# Nanobody substitutions against MarA

The target is the multiple antibiotic resistance protein MarA from Enterobacteriaceae.

Target sequence: MIDKRNFISHLILWIDSNKENRLSLDDVAKKSGYSKWHLQRIFLKETGKSLGKFMRDRRLACMTEELLVTDETILNLALKYGFESQQSLTRIFTKKYGIPPHQYRIRAKKTSING

Starting nanobody, numbered sequentially: QVQLQESGGGLVQAGGSLRLSCAASGNLFSIYDMGWYRQAPGKERELVASINYIGKPKYADSVKGRFTISRDNAKNTVYLQMNSLKPEDTAVYYCAARLGMLVSHLEVLAKLFDYWGQGTQVTVSS

Here is the predicted structure of the unmutated complex.
């Protein structure tokens, strides 16, 4: 009981400390000491979210924050955060945010600053 | 998974104060980011405050300086202290949670919350 909660907490903290490392499920499983299958089962049971989805959501969130606070090109962001292509990043981003990354950056400058 | 229950809403005079509480059940509260949203009639729901799992708060400009978010991991509870209340603060207030990420931009945070409470009504009379 305490071991599983403590373990999941440490794993999330470790993943979070490696923000720009492109961690795979194999990398996380190796760190955890569990098989990939066993880790994914434990993580889903304890958190209600699949480990894969958690890691993908985190990667997109980190990329999006850099999008908003820098002038990096969408291509460079796609490469840095391990997206297959600018097109892939744009598709995934648009599904999540409703508009493409370039338009999101422009809109965010107009709306969030006016508070 | 986490379940959230808000309390502490009610009717208060303008200029007054109110403290909302959100009790979380389930595992791993200490690694959740917590947030408070509000929705006034006819308006879109907005994130007004968040506190990440390491304890750093963020606020919408409309409430900055008046509202304070805090958390007590020993009690699995997050709080919203609301001071200097205005009629414009009248809304249903929702507690929200997501597994922690160290992301600080409020617009990004607002898209990431997965779990929601049922809401508590706050009404500020003039």
């Amino acid at each position: 009981m305490i071991d599983k909660r403590n373990f999941i907490s440490h794993l999330i903290l470790w993943i979070d400390s490696n923000k720009e490392n492109r961690l795979s499920l194999d990398d996380v499983a190796k760190k955890s000491g569990y098989s990939k299958w066993h880790l994914q089962r434990i993580f889903l049971k304890e958190t209600g979210k699949s480990l894969g989805k958690f890691m993908r959501d985190r990667r997109l969130a980190c990329m999006t924050e850099e999008l908003l606070v820098t002038d990096e090109t969408i291509l460079n962001l796609a490469l840095k955060y391990g997206f297959e292509s600018q097109q892939s990043l744009t598709r995934i981003f648009t599904k999540k945010y409703g508009i493409p990354p370039h338009q999101y950056r422009i809109r965010a400058k107009k709306t969030s600053i006016n508070g | 998974q986490v379940q959230l229950q808000e309390s502490g809403g009610g009717l208060v005079q303008a200029g007054g104060s109110l403290r909302l509480s959100c009790a979380a059940s389930g595992n791993l509260f200490s690694i959740y980011d917590m947030g408070w949203y509000r929705q006034a009639p006819g308006k879109e729901r907005e994130l007004v405050a968040s506190i990440n799992y390491i304890g750093k708060p963020k606020y919408a400009d409309s409430v900055k300086g008046r509202f304070t978010i805090s958390r007590d991991n020993a009690k699995n509870t997050v709080y919203l202290q609301m001071n200097s209340l205005k009629p414009e603060d009248t809304a249903v207030y929702y507690c929200a949670a997501r597994l922690g990420m160290l992301v600080s931009h409020l617009e990004v945070l607002a898209k990431l919350f997965d779990y929601w409470g049922q809401g508590t009504q706050v009404t500020v009379s003039s």

All structures and binding outcomes here are computed predictions, not measurements.

## CDR3 around MarA's Glu65

Trial 1 combines M101G and H105N in CDR3. Met101 rests against MarA's Phe54 and Arg58, and His105 against its Glu65 and Leu68. Computed binding hardly moves, so the starting sequence remains the working design. Gly101 only grazes MarA's Asp16, while Asn105 leaves Leu68 but keeps the backbone hydrogen bond to Glu65. Neither original side chain seems essential.

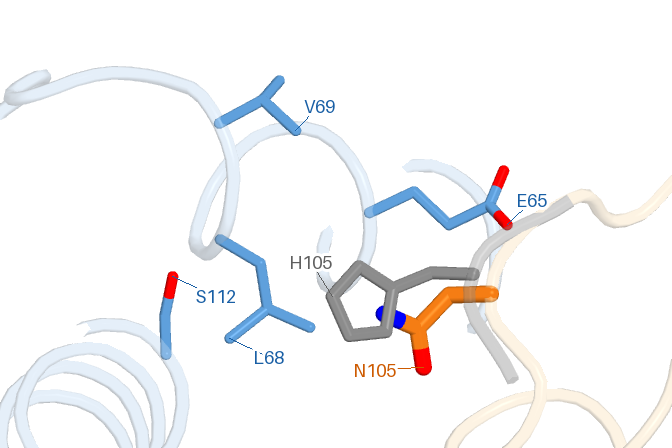
H105N near MarA's Glu65 and Leu68, with the old side chain gray, the new one orange and target residues blue. The close-ups each come from a single predicted structure, whose polar contacts are dashed; some don't hold up in repeat predictions, and the text doesn't count them.

Trial 2 pairs G100V with H105F. Gly100 skims MarA's Ile12 and Phe54, and His105 holds Glu65. The result is a large predicted loss, with no reliable binding pose. Valine may restrict a bend that glycine allows, or phenylalanine may suit the acidic neighbor poorly.

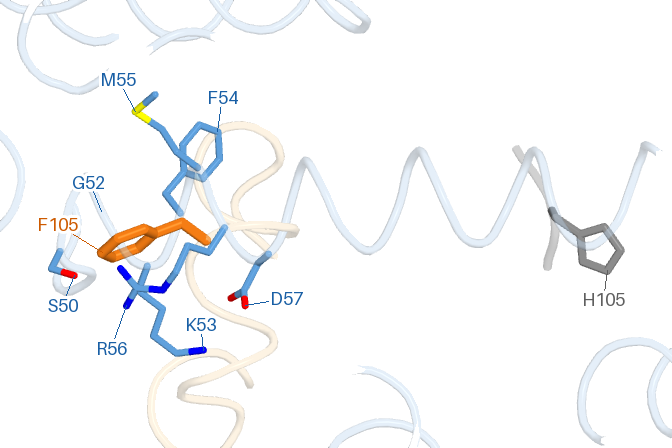
H105F overlaid on the working design's pose, with MarA's Lys53, Phe54 and Asp57.

Trial 3 makes E107A, where CDR3's glutamate brushes MarA's Tyr104 and Ala108. Predicted binding is about the same. Alanine also makes only glancing contacts, suggesting that the charge contributes little.

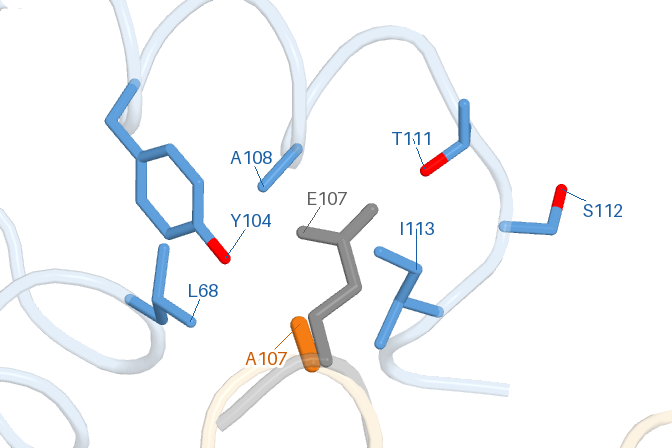
E107A near MarA's Leu68, Tyr104 and Ala108.

Trial 4 tries V103I and E107N. Val103 leans on MarA's Glu65, and Glu107 lies at the fringe. The modelled interface neither improves nor deteriorates appreciably. Ile103 extends to MarA's Ala61 and Cys62, and Asn107 meets its Ile113, but added contact brings no clear advantage.

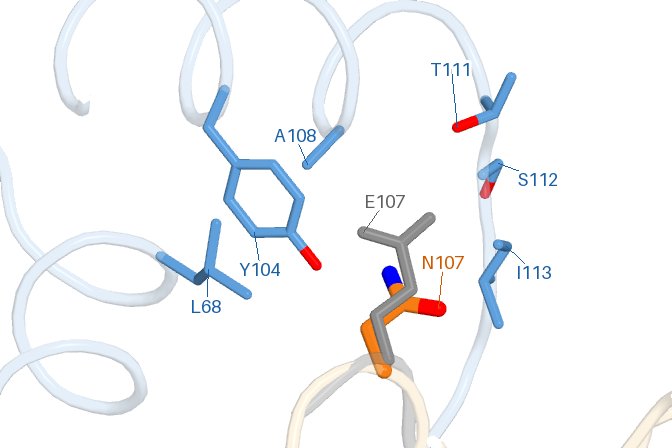
E107N near MarA's Tyr104 and Ile113.

## CDR1 and the middle of CDR3

Trial 5 introduces L28P and E107D. CDR1's Leu28 touches MarA's Arg5 and Glu46, while Glu107 barely reaches the target. Computed binding stays roughly level. Pro28 retains only Arg5 and Asp107 remains peripheral, so both positions appear to accept shorter side chains.

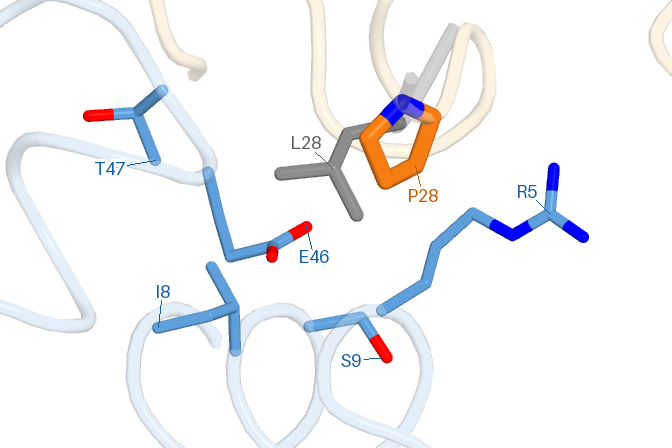
L28P near MarA's Arg5 and Glu46.

Trial 6 is V103Y, replacing the valine against MarA's Glu65. This variant is predicted to bind worse. Tyrosine hydrogen-bonds to MarA's Arg58 and covers Ala61 and Cys62, but the binder's Val108 and Leu112 both lose Ala61. The ring probably displaces its neighbors in a way the smaller isoleucine does not.

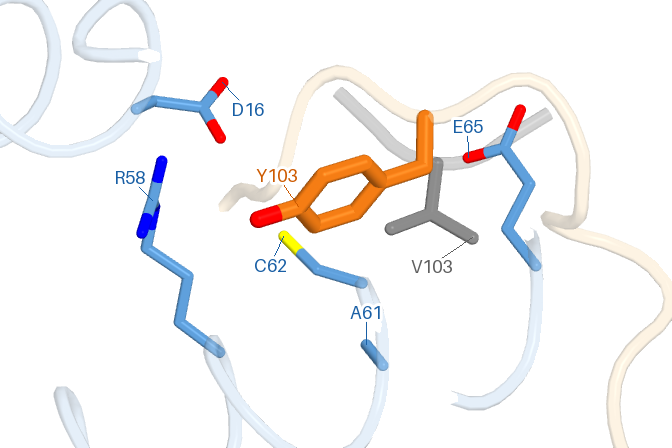
V103Y among MarA's Arg58, Ala61, Cys62 and Glu65.

## The helix from MarA's Ser9 to Asp16

Trial 7 makes I31D in CDR1 and Y53D in CDR2. Ile31 sits on MarA's Ser9 and Ile12, while Tyr53 lies against Leu13 and hydrogen-bonds to Asp16. Computed binding goes down sharply, and no dependable pose emerges. Carboxylates are likely poor partners for a hydrophobic patch bordered by an aspartate.

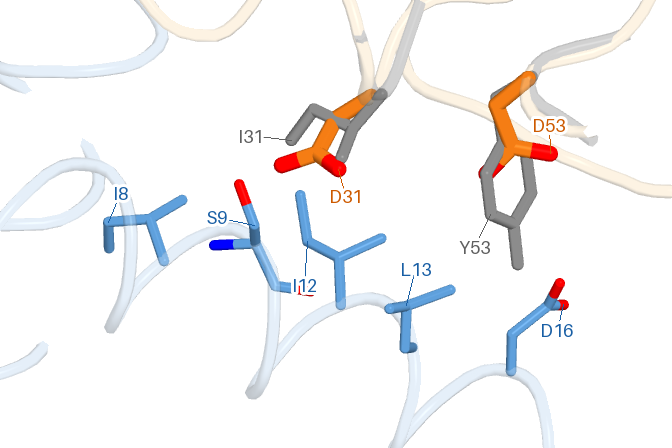
Y53D and I31D overlaid on the working design's pose, near MarA's Ile12, Leu13 and Asp16.

Trial 8 combines I31F, G100D and S104T. Ile31 and Gly100 both adjoin MarA's Ile12, and Ser104 hydrogen-bonds to its Glu65. The variant is expected to be a much weaker binder and has no convincing placement. Crowding at 31, a charge at 100 or branching at 104 could each be responsible.

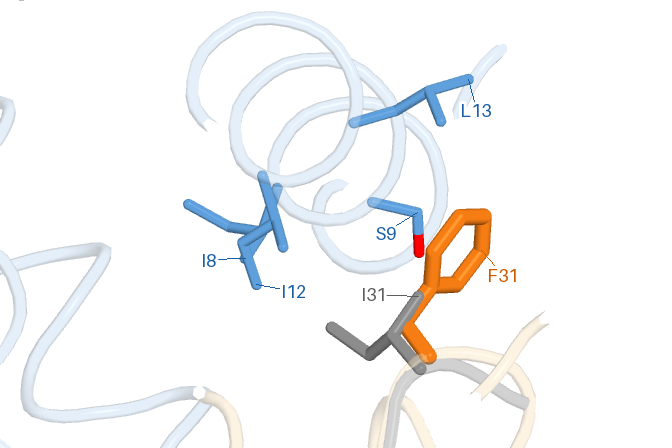
I31F near MarA's Ser9, Ile12 and Leu13.

Trial 9 pairs I31V with L102P. Ile31 contacts MarA's Ser9 and Ile12, while Leu102 touches Asp16 and hydrogen-bonds to it through the backbone. The modelled interface improves, and this becomes the working design. Val31 adds MarA's Leu13. Pro102 gives up the hydrogen bond but nestles against the target's Asp16, Arg58 and Cys62. A closer fit or a stiffer CDR3 could explain the gain, though neither substitution is tested alone.

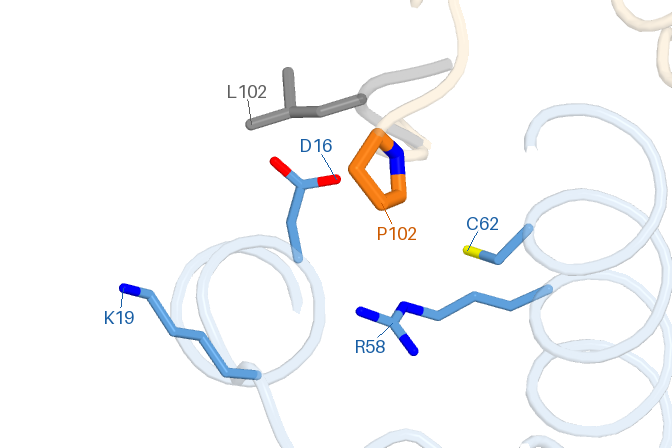
L102P near MarA's Asp16, Arg58 and Cys62.

## CDR2 and CDR3 across the central surface

Trial 10 tries P57T and V103I. CDR2's Pro57 has no lasting target contact, while Val103 now touches MarA's Ala61, Cys62 and Glu65. A large predicted loss follows. Ile103 misses Cys62, the binder's Leu99 loses MarA's Ile12 and Phe43, and Met101 leaves Phe54. Since V103I was tolerated earlier, Pro57 may support the loop arrangement indirectly.

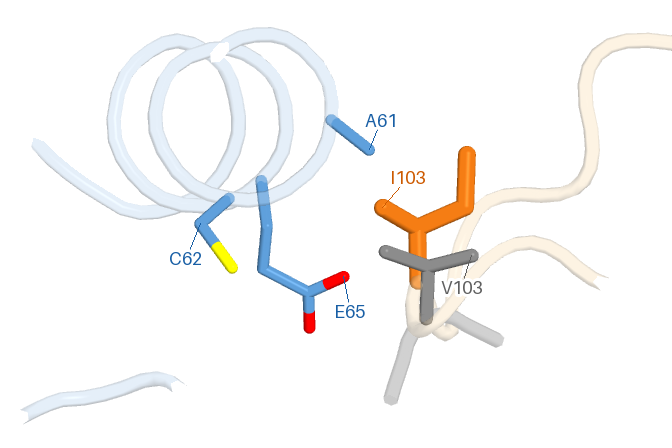
V103I beside MarA's Ala61, Cys62 and Glu65.

Trial 11 makes G100Y and Y115L. Gly100 grazes MarA's Ile12, Asp16 and Phe54, and CDR3's Tyr115 hydrogen-bonds to the backbone of the target's Thr47. Computed binding goes down. Tyr100 bonds to Asp16, but the binder's Tyr53 loses that same partner, and Leu115 makes no steady contact. The new tyrosine may simply compete with the existing one, while leucine cannot replace the bond to Thr47.

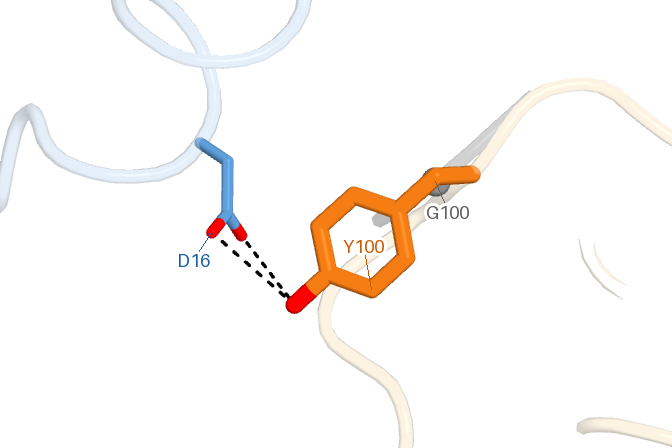
G100Y beside MarA's Asp16.

## The region around MarA's Thr47 and Lys49

Trial 12 introduces N27L and D114Q. CDR1's Asn27 touches MarA's Arg5, while CDR3's Asp114 forms a salt bridge with Lys49, close to the target's like-charged Asp57. The modelled interface deteriorates severely, leaving no trustworthy pose. Removing the salt bridge plausibly costs more than any relief from repulsion, although leucine beside Arg5 may also contribute.

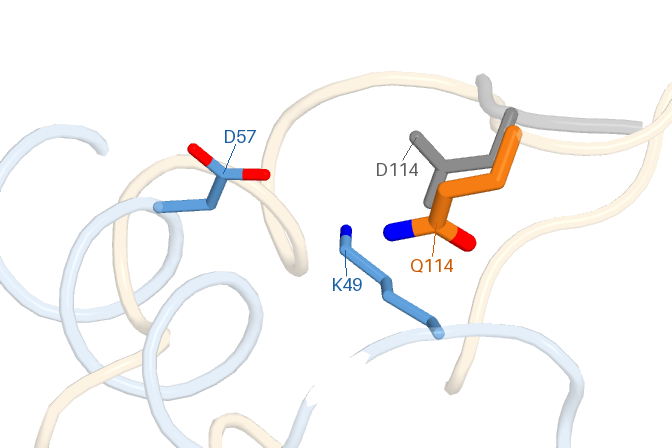
D114Q overlaid on the working design's pose, near MarA's Lys49 and Asp57.

Trial 13 is L28M, at a leucine now resting on MarA's Ile8, Ser9 and Thr47. Predicted binding is essentially unchanged. Methionine only brushes these residues, suggesting that tight packing here is dispensable.

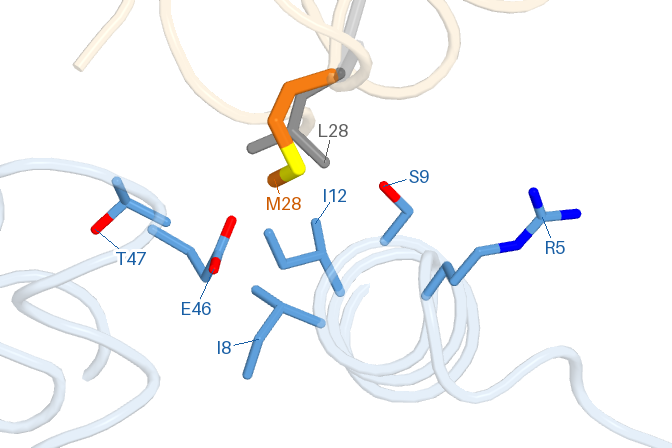
L28M near MarA's Ile8, Ser9 and Thr47.

Trial 14 combines L99M, S104Q and D114E in CDR3. Leu99 fits among MarA's Ile12, Phe43, Thr47 and Phe54, Ser104 bonds to Glu65, and Asp114 pairs with Lys49. The variant is predicted to bind far worse. Met99 loses Ile12 and Phe43, Gln104 keeps only the backbone bond, and Glu114 preserves the salt bridge but packs less against Lys49. Side-chain shape and length probably matter here, even when the chemistry is similar.

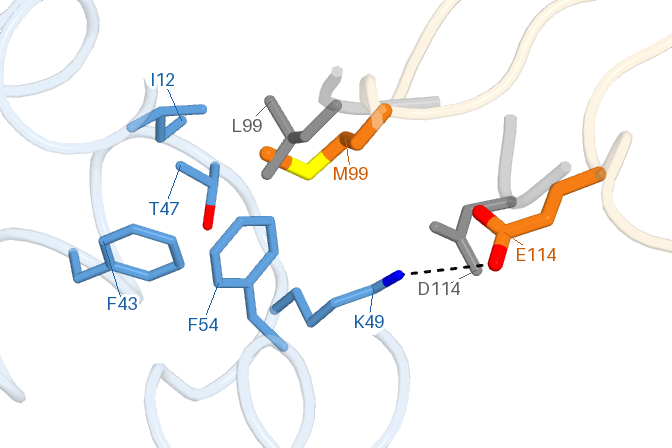
L99M and D114E with MarA's Ile12, Phe43, Lys49 and Phe54.

Trial 15 tries L28F, V103I and E107Q. Leu28 lies on MarA's Ile8, Ser9 and Thr47, Val103 on Ala61, Cys62 and Glu65, and Glu107 skims the target's Tyr104. Computed binding drops steeply. Phe28 shifts toward MarA's Arg5 and Glu46, Ile103 misses Cys62, and Gln107 scarcely makes contact. The binder's Val108 also leaves the target's Ala61 and Thr64. Position 28 accepted proline and methionine, so the bulky ring is a reasonable but unproven suspect.

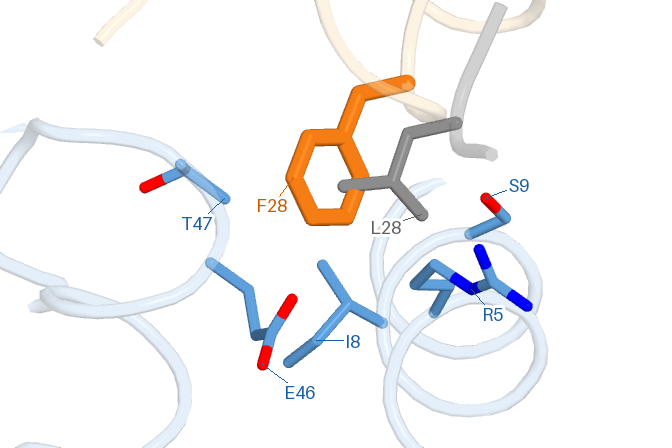
L28F near MarA's Arg5, Ile8 and Glu46.

## CDR2 and CDR3 beside MarA's acidic residues

Trial 16 makes I54R, V103I and H105N. CDR2's Ile54 has no persistent contact, Val103 touches MarA's Ala61, Cys62 and Glu65, and His105 covers Glu65, Leu68 and Val69. The outcome is a predicted gain, and the working design adopts all three. Arg54 just reaches MarA's Asp16, Ile103 keeps valine's partners, and Asn105 retains only Glu65. Attraction between arginine and aspartate may help, but no substitution can be credited individually.

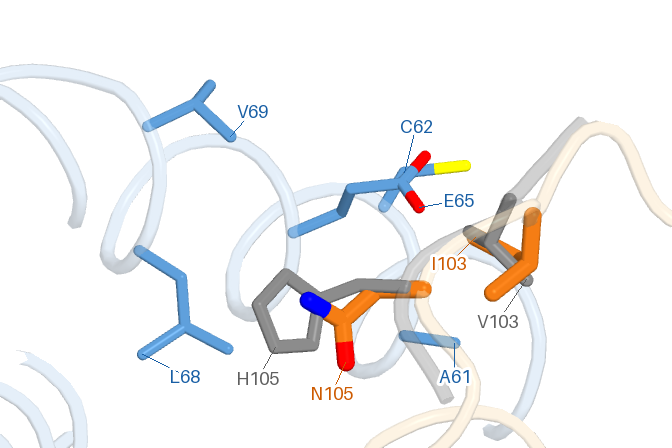
V103I and H105N along MarA's Ala61, Cys62, Glu65 and Leu68.

Trial 17 is R98L, at a CDR3 arginine with no steady target contact. The variant is expected to be a stronger binder and becomes the working design. Leucine has no steady contact either, so the contacts do not explain the gain. An effect on loop shape or overall charge is possible.

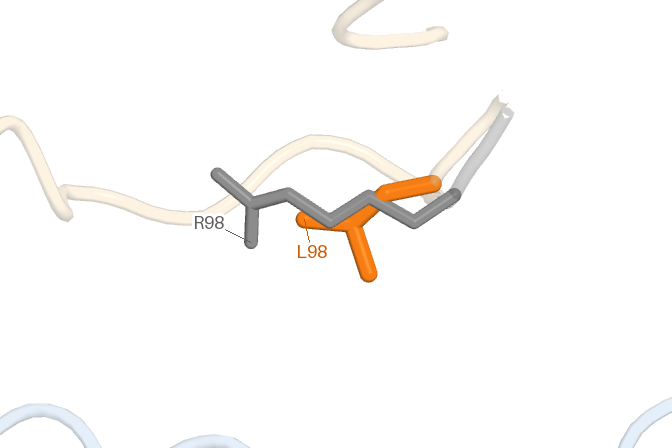
R98L, with no MarA residue close enough to be drawn.

## The whole interface

The best design is that of trial 17, carrying I31V, I54R, R98L, L102P, V103I and H105N. It has a confidently modelled interface and is predicted to bind far better than the start.

Final sequence: QVQLQESGGGLVQAGGSLRLSCAASGNLFSVYDMGWYRQAPGKERELVASINYRGKPKYADSVKGRFTISRDNAKNTVYLQMNSLKPEDTAVYYCAALLGMPISNLEVLAKLFDYWGQGTQVTVSS

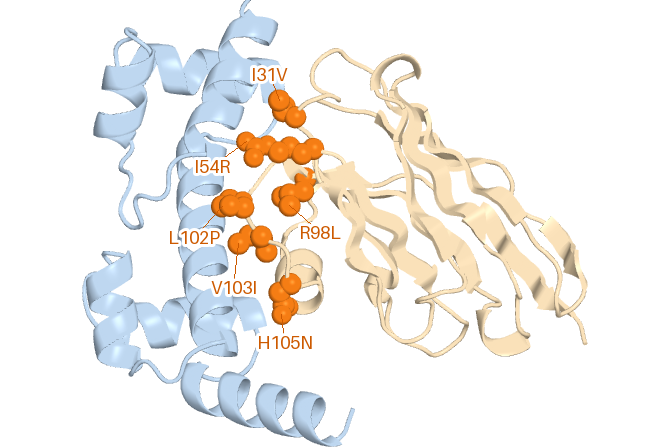
The final complex, with MarA pale blue, the nanobody pale orange and the substituted side chains as orange spheres.

The predictions favor compact hydrophobic side chains on MarA's helices: Val31 on Ser9, Ile12 and Leu13, and Leu99 among Ile12, Phe43 and Phe54. Further along CDR3, Pro102, Ile103, Val108 and Leu112 cover the target's surface from Arg58 to Glu65.

Around this packing, they favor polar partners for MarA's charged residues: Tyr53 for Asp16, with Arg54 nearby, Ser104 and the backbone at 105 for Glu65, and Asp114 for Lys49. Binder position 107 is fairly permissive, while Leu98 and possibly Pro57 appear to help without steady target contact.

The clearest substitution to avoid is tyrosine at binder position 103. Aromatic rings at 28 or 31, aspartates at 31 and 53, and replacements of Gly100, Ser104 or Asp114 also accompany predicted losses, though only in combination with other changes. A new contact is worth checking for the existing ones it displaces.